Target: DUF559 domain-containing protein.

Target sequence: MHIKWIRARRLRNEGTDAERRLWHYLRQRQLAGHKFRRQYPLAGYIVDFVCVPARLVIELDGGQHLDAIDYDRRRTEVLGREGYRVLRFWNDEVLLRTEDVVGEIFRVLEERSRA

Starting minibinder: SLPERYENLLKFILMMVKSEKHKATVERLIEELRAAGDDAARIARVMVKALYLVDRAGFSRRFRENMRDVARKMAREIREAGAGSELFEEYLRQ

Every structure and binding verdict here came from computational prediction, not measurement.

Trial 1 made F12Y+N66E in the binder. F12, on helix 1, lay against target L31, V102, G103 and F106, while N66, on helix 4, touched target G103 and hydrogen-bonded to R107. My read of the prediction was a large loss in affinity. No reliable pose emerged. A hydroxyl in a hydrophobic patch, or a carboxylate beside an acidic helix, could have been responsible.

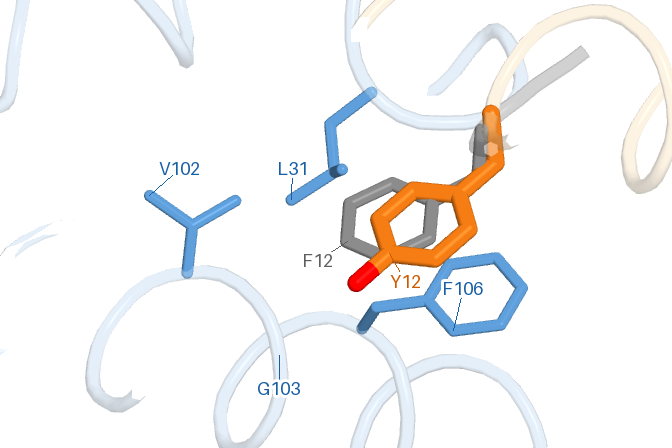
F12Y beside target L31, V102, G103 and F106, with the old side chain gray, the new one orange and target residues blue. Here and below, any dashes link polar atoms that lie close in one sampled model; a bond that most other predictions lack is treated as absent in the text.

Trial 2 tried F59M+K73Q, again on the start. Loop residue F59 rested on target E99, and K73, on helix 4, only grazed target E110 and E111. The computed verdict was neutral for binding, so the start remained the running best. M59 still met target E99, binder S60 gained a hydrogen bond to it, and Q73 had no lasting contact. Apparently little of value had been exchanged.

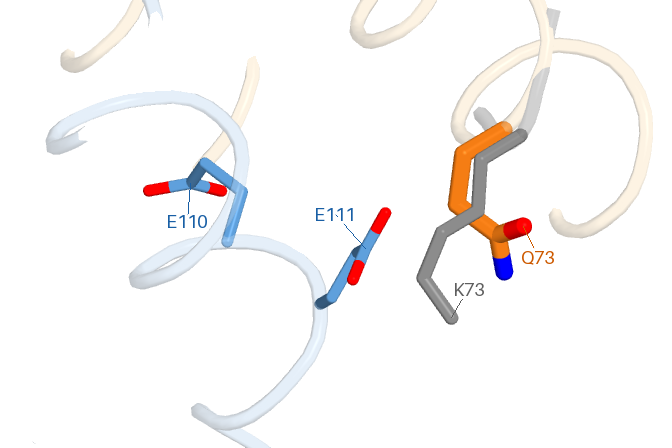
K73Q with target E110 and E111.

Trial 3 was Y6N+D69A. Y6, on helix 1, had no persistent target contact, and D69, on helix 4, leaned on target R107. The pair probably left the binder holding more tightly, according to the prediction, and became the running best. N6 stayed off the interface and A69 kept the contact with R107. Binder M67 now reached target G103, and binder V70 and K73 met target E110. A smaller, uncharged residue at 69 may have let helix 4 settle closer, though neither substitution was tested alone.

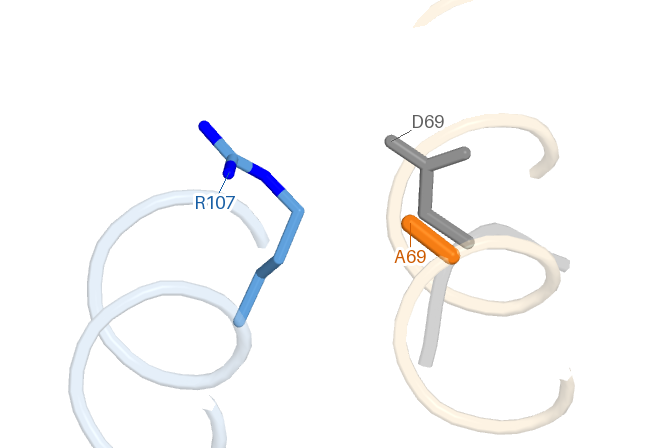
D69A beside target R107.

Trial 4 introduced N8R+F59H. N8, on helix 1, touched target A32, and F59 lay on target E99. It seemed that the pair left predicted affinity higher, and both substitutions were carried forward. Each kept its packing, with R8 adding a salt bridge to target E110 and H59 a hydrogen bond to target E99. Binder S1 gained a backbone hydrogen bond with target A115, while binder F12, M16 and M67 lost some packing. Giving the glutamates polar partners plausibly outweighed those losses.

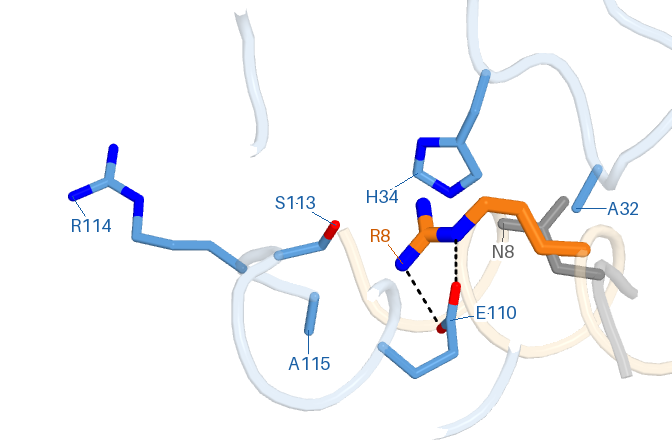
N8R with target A32, H34, E110 and S113 to A115.

Trial 5 tested M15H+R62H. M15, on helix 1, contacted target Y25, Q30 and L31. R62, on helix 4, formed salt bridges with target E93 and E104, rested on D100 and sat near the like-charged R97. For modelled binding, the pair was strongly detrimental. H15 retained only target Y25, and H62 only target D100. Histidine may have been too polar at 15, or too short at 62 to reach target E104.

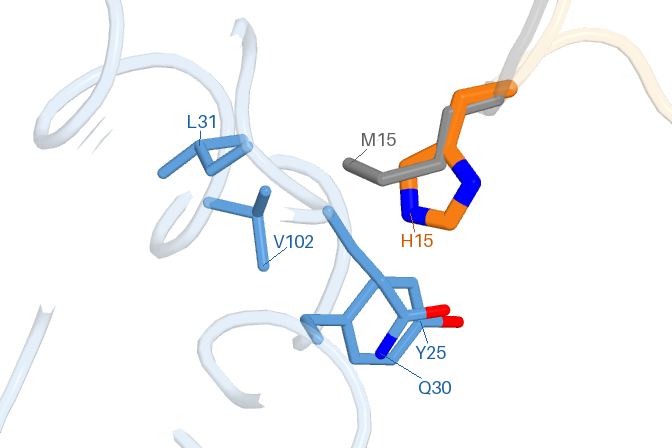
M15H among target Y25, Q30, L31 and V102.

Trial 6 made R5K+V70F. R5, on helix 1, paired with target E110, hydrogen-bonded to the backbone of E110 and S113, and touched A115. V70, on helix 4, sat against target F106, R107 and E110. I read the result as a steep fall in predicted affinity. K5 merely brushed target E110 and R114, and F70 lost target R107. Lysine may have been unable to replace the guanidinium's hydrogen bonds, or the ring may have crowded a site suited to valine.

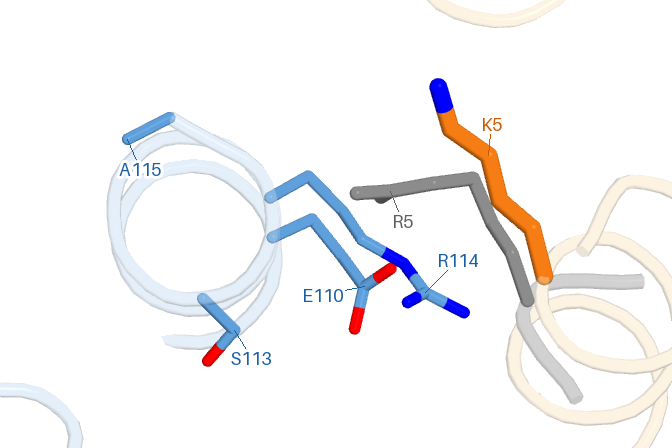
R5K with target E110, S113, R114 and A115.

Trial 7 was R8E+F63Q. R8 touched target A32 and bridged to E110, while F63, on helix 4, covered target E99 and G103. The predicted verdict was severely destabilizing for binding, and the binder could not be placed with confidence. Repulsion from target E110 was one likely cost, and removal of a flat hydrophobic ring from over the glycine was another.

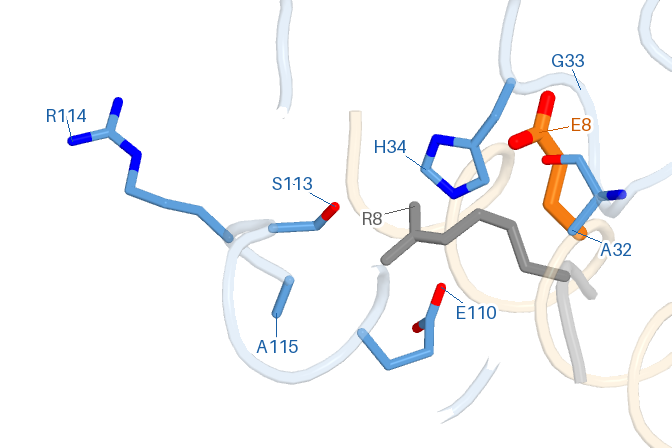
R8E laid onto the earlier design's pose, near target A32, H34 and E110.

Trial 8 tried R8Y+H59A, replacing the binder's salt-bridge partner for target E110 at position 8 and its hydrogen-bond partner for target E99 at 59. In the model, this probably left the binder holding far less tightly. The pose shifted, with Y8 against target Q30, L31, A32 and F106, and A59 out of steady contact. Binder R5 also lost its hydrogen bonds to the target backbone. The new packing apparently did not repay the missing polar contacts.

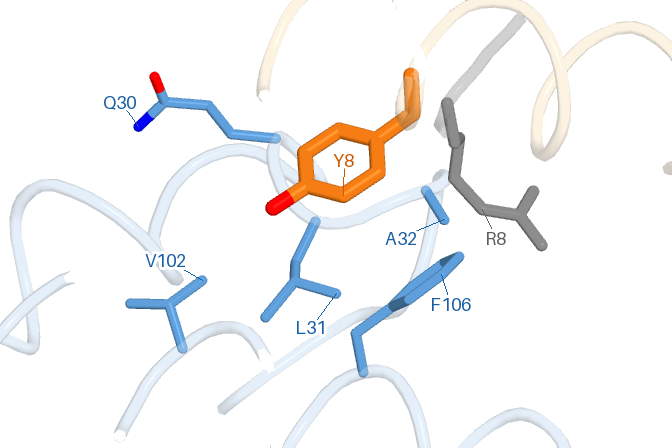
R8Y with the old binder laid onto the new pose, beside target Q30, L31, A32, V102 and F106.

Trial 9 combined R8L+N66E. R8 contacted target A32 and E110, and N66 lay along target G103, E104 and R107, hydrogen-bonding to the last. The pair seemed to leave expected affinity much lower, with no dependable pose. Both variants carrying N66E had now ended this way, which suggested repulsion from target E104, although each included another substitution.

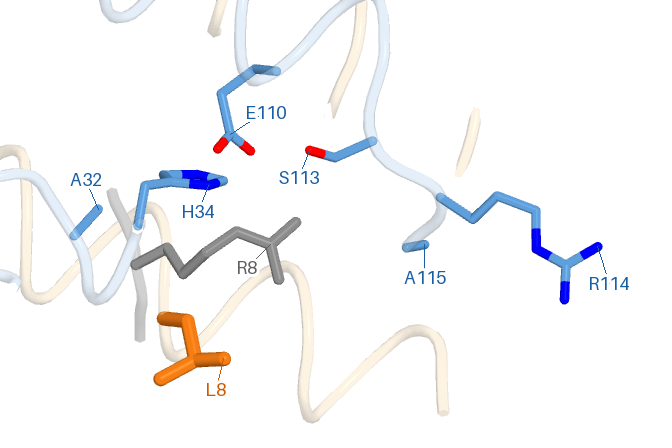
R8L laid onto the earlier design's pose, near target A32, H34 and E110.

Trial 10 tested S1L+F12W. The backbone of N-terminal S1 hydrogen-bonded to that of target A115, and F12 nestled among target L31, V102 and F106. For predicted binding, the pair was highly detrimental, and no trustworthy complex was available to inspect. Since the S1 contact did not use its side chain, I suspected that the larger indole fitted the hydrophobic patch poorly.

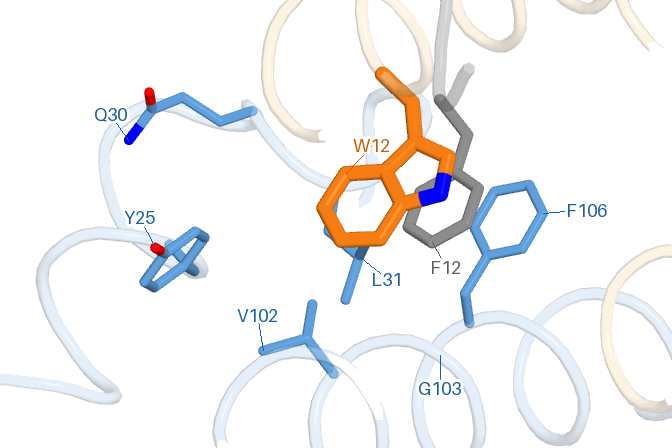
F12W among target Y25, Q30, L31, V102, G103 and F106.

Trial 11 made R8N+L9R on helix 1. R8 touched target A32 and paired with E110, while L9 rested on target F106. My read was a probable gain in computed affinity, and this became the running best. N8 kept target A32, and R9 both lay against target F106 and formed a salt bridge with E110. Binder M16 and M67 gained packing and K73 a hydrogen bond to the target backbone, while S1 and R5 lost earlier backbone bonds. Arginine at 9 seemed able to supply packing and charge together, perhaps making it unnecessary at 8.

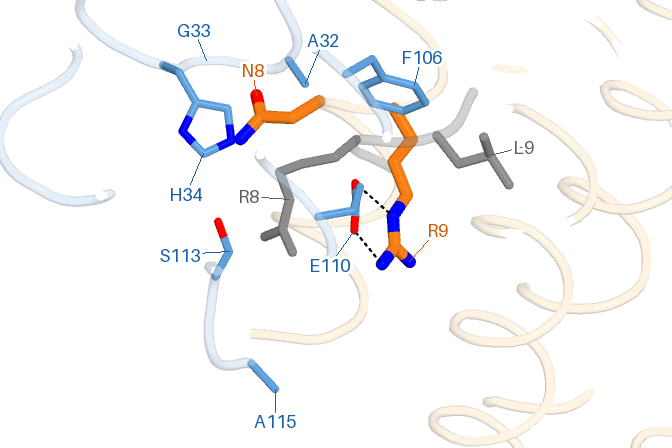
R8N+L9R with target A32, H34, F106 and E110.

Trial 12 was H59F+K73R. H59 hydrogen-bonded to target E99, and K73 formed a salt bridge with target E110 and bonded to the backbone of E110 and S113. The modelled verdict was neutral for binding, and the pair was not kept. F59 lay against target E99. R73 retained the backbone bond to target E110 and touched E111, but lost the salt bridge and S113. Packing may have offset the lost polar contacts.

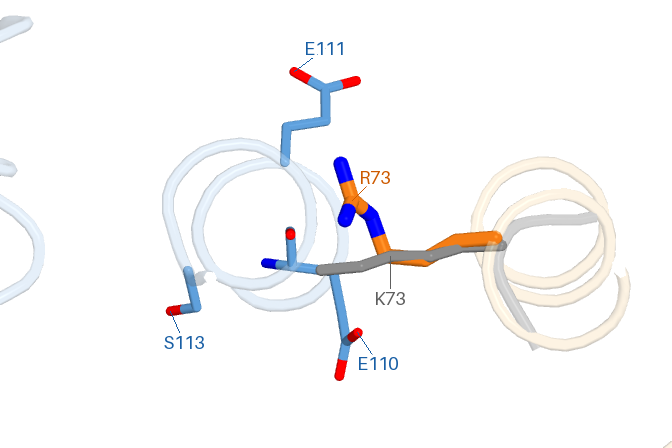
K73R beside target E110, E111 and S113.

Trial 13 tried M15L+R62Y. M15 touched target Y25 and Q30, while R62 bridged to target E93 and E104 and leaned on D100. By prediction, the binder probably held about as tightly as before, so the running best stood. L15 preserved methionine's contacts, and Y62 lay on target D100 and E104, hydrogen-bonding to the latter. Set beside trial 5, this suggested that a hydrophobic residue at 15 and reach to target E104 from 62 sufficed, even without a charge.

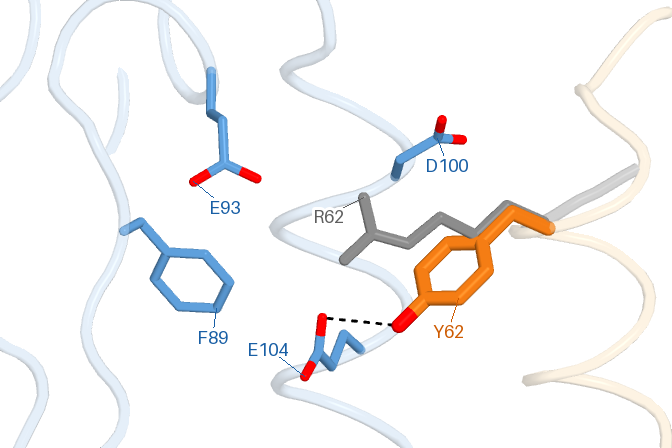
R62Y with target F89, E93, D100 and E104.

Trial 14 introduced F12D+F63Y. F12 sat among target L31, A32, V102 and F106, and F63 covered target E99 and G103. It appeared that the pair left predicted affinity far lower. The binder found no convincing placement. A short, charged side chain in the hydrophobic patch was the likeliest cause, though F63Y could have contributed.

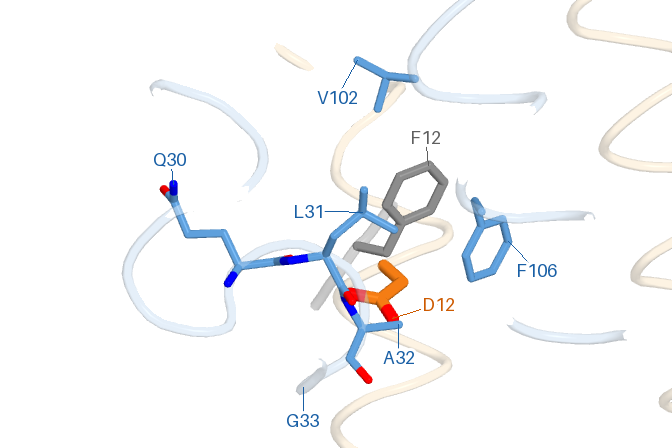
F12D laid onto the earlier design's pose, near target L31, A32, V102 and F106.

Trial 15 tested F12I+F63Y, changing the same rings over the target's hydrophobic patch and G103. For computed binding, this pair was also very detrimental. I12 kept target L31, A32 and F106 but missed V102, Y63 retained phenylalanine's contacts, and binder V70 lost target R107. These modest differences did not fully explain so large a drop. An underfilled patch or a poorly accommodated hydroxyl was possible.

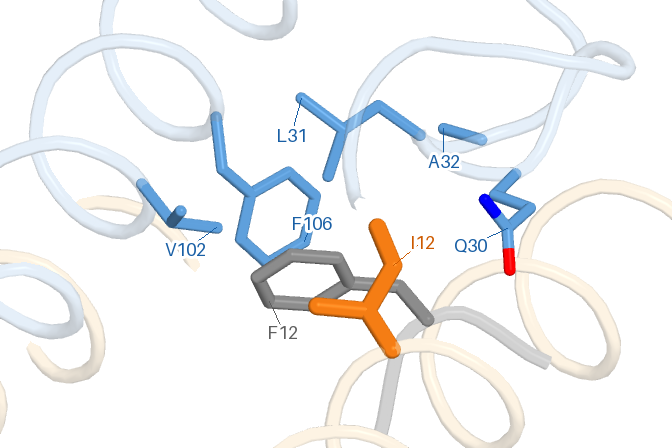
F12I among target Q30, L31, A32, V102 and F106.

Trial 16 made R62P+N66Y. R62 engaged target E93, D100 and E104, and N66 touched target G103 and E104 and hydrogen-bonded to R107. I read this as a probable loss in predicted affinity, though a less severe one. P62 kept only target D100. Y66 spread over target D100, G103, E104 and R107 without the hydrogen bond. The missing polar contacts may have been costly, and proline may also have disturbed helix 4.

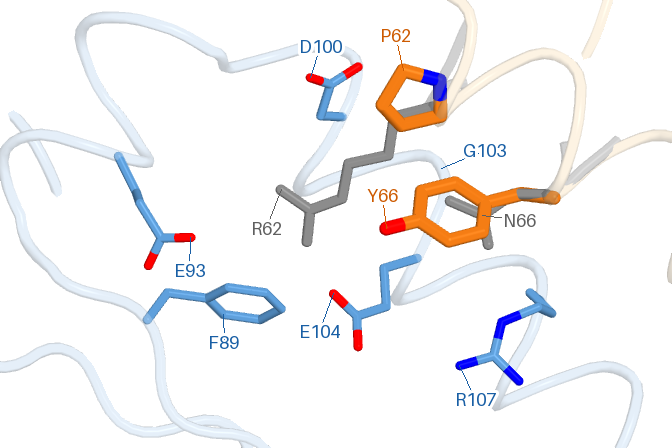
R62P+N66Y with target E93, D100, G103, E104 and R107.

The best design overall was that of trial 11, which differed from the start by Y6N+L9R+F59H+D69A. It was predicted to bind far better than the start, with a confidently modelled interface.

Final sequence: SLPERNENRLKFILMMVKSEKHKATVERLIEELRAAGDDAARIARVMVKALYLVDRAGHSRRFRENMRAVARKMAREIREAGAGSELFEEYLRQ

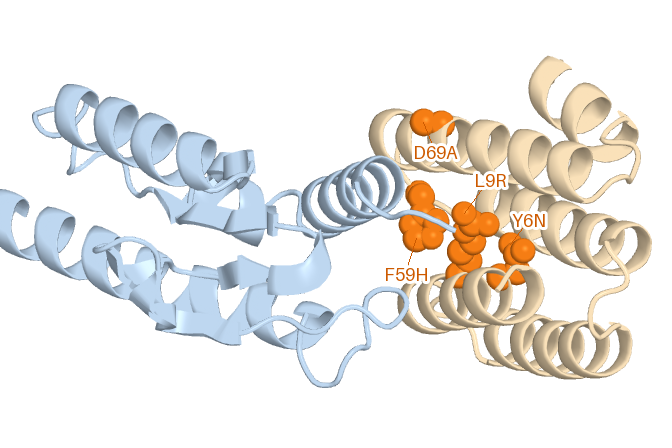
The whole final complex, with the target pale blue, the binder pale orange and side chains that differ from the start as orange spheres.

The predictions favored a hydrophobic center ringed by partners for the target's acidic residues, although paired substitutions left individual preferences as inferences. At the center, they favored binder F12 against target L31, V102 and F106, binder F63 over target G103, methionine or leucine at 15 against target Y25, and a compact valine at 70. Around it, they favored basic side chains at binder 5, 9 and 73 facing target E110, arginine or tyrosine at 62 reaching target E104, and asparagine at 66 and alanine at 69 beside target R107. Histidine, phenylalanine and methionine all appeared workable at binder 59 against target E99. The predictions disfavored designs that replaced binder F12 or F63, put glutamate at 8 or 66, or shortened 62 until it no longer reached target E104.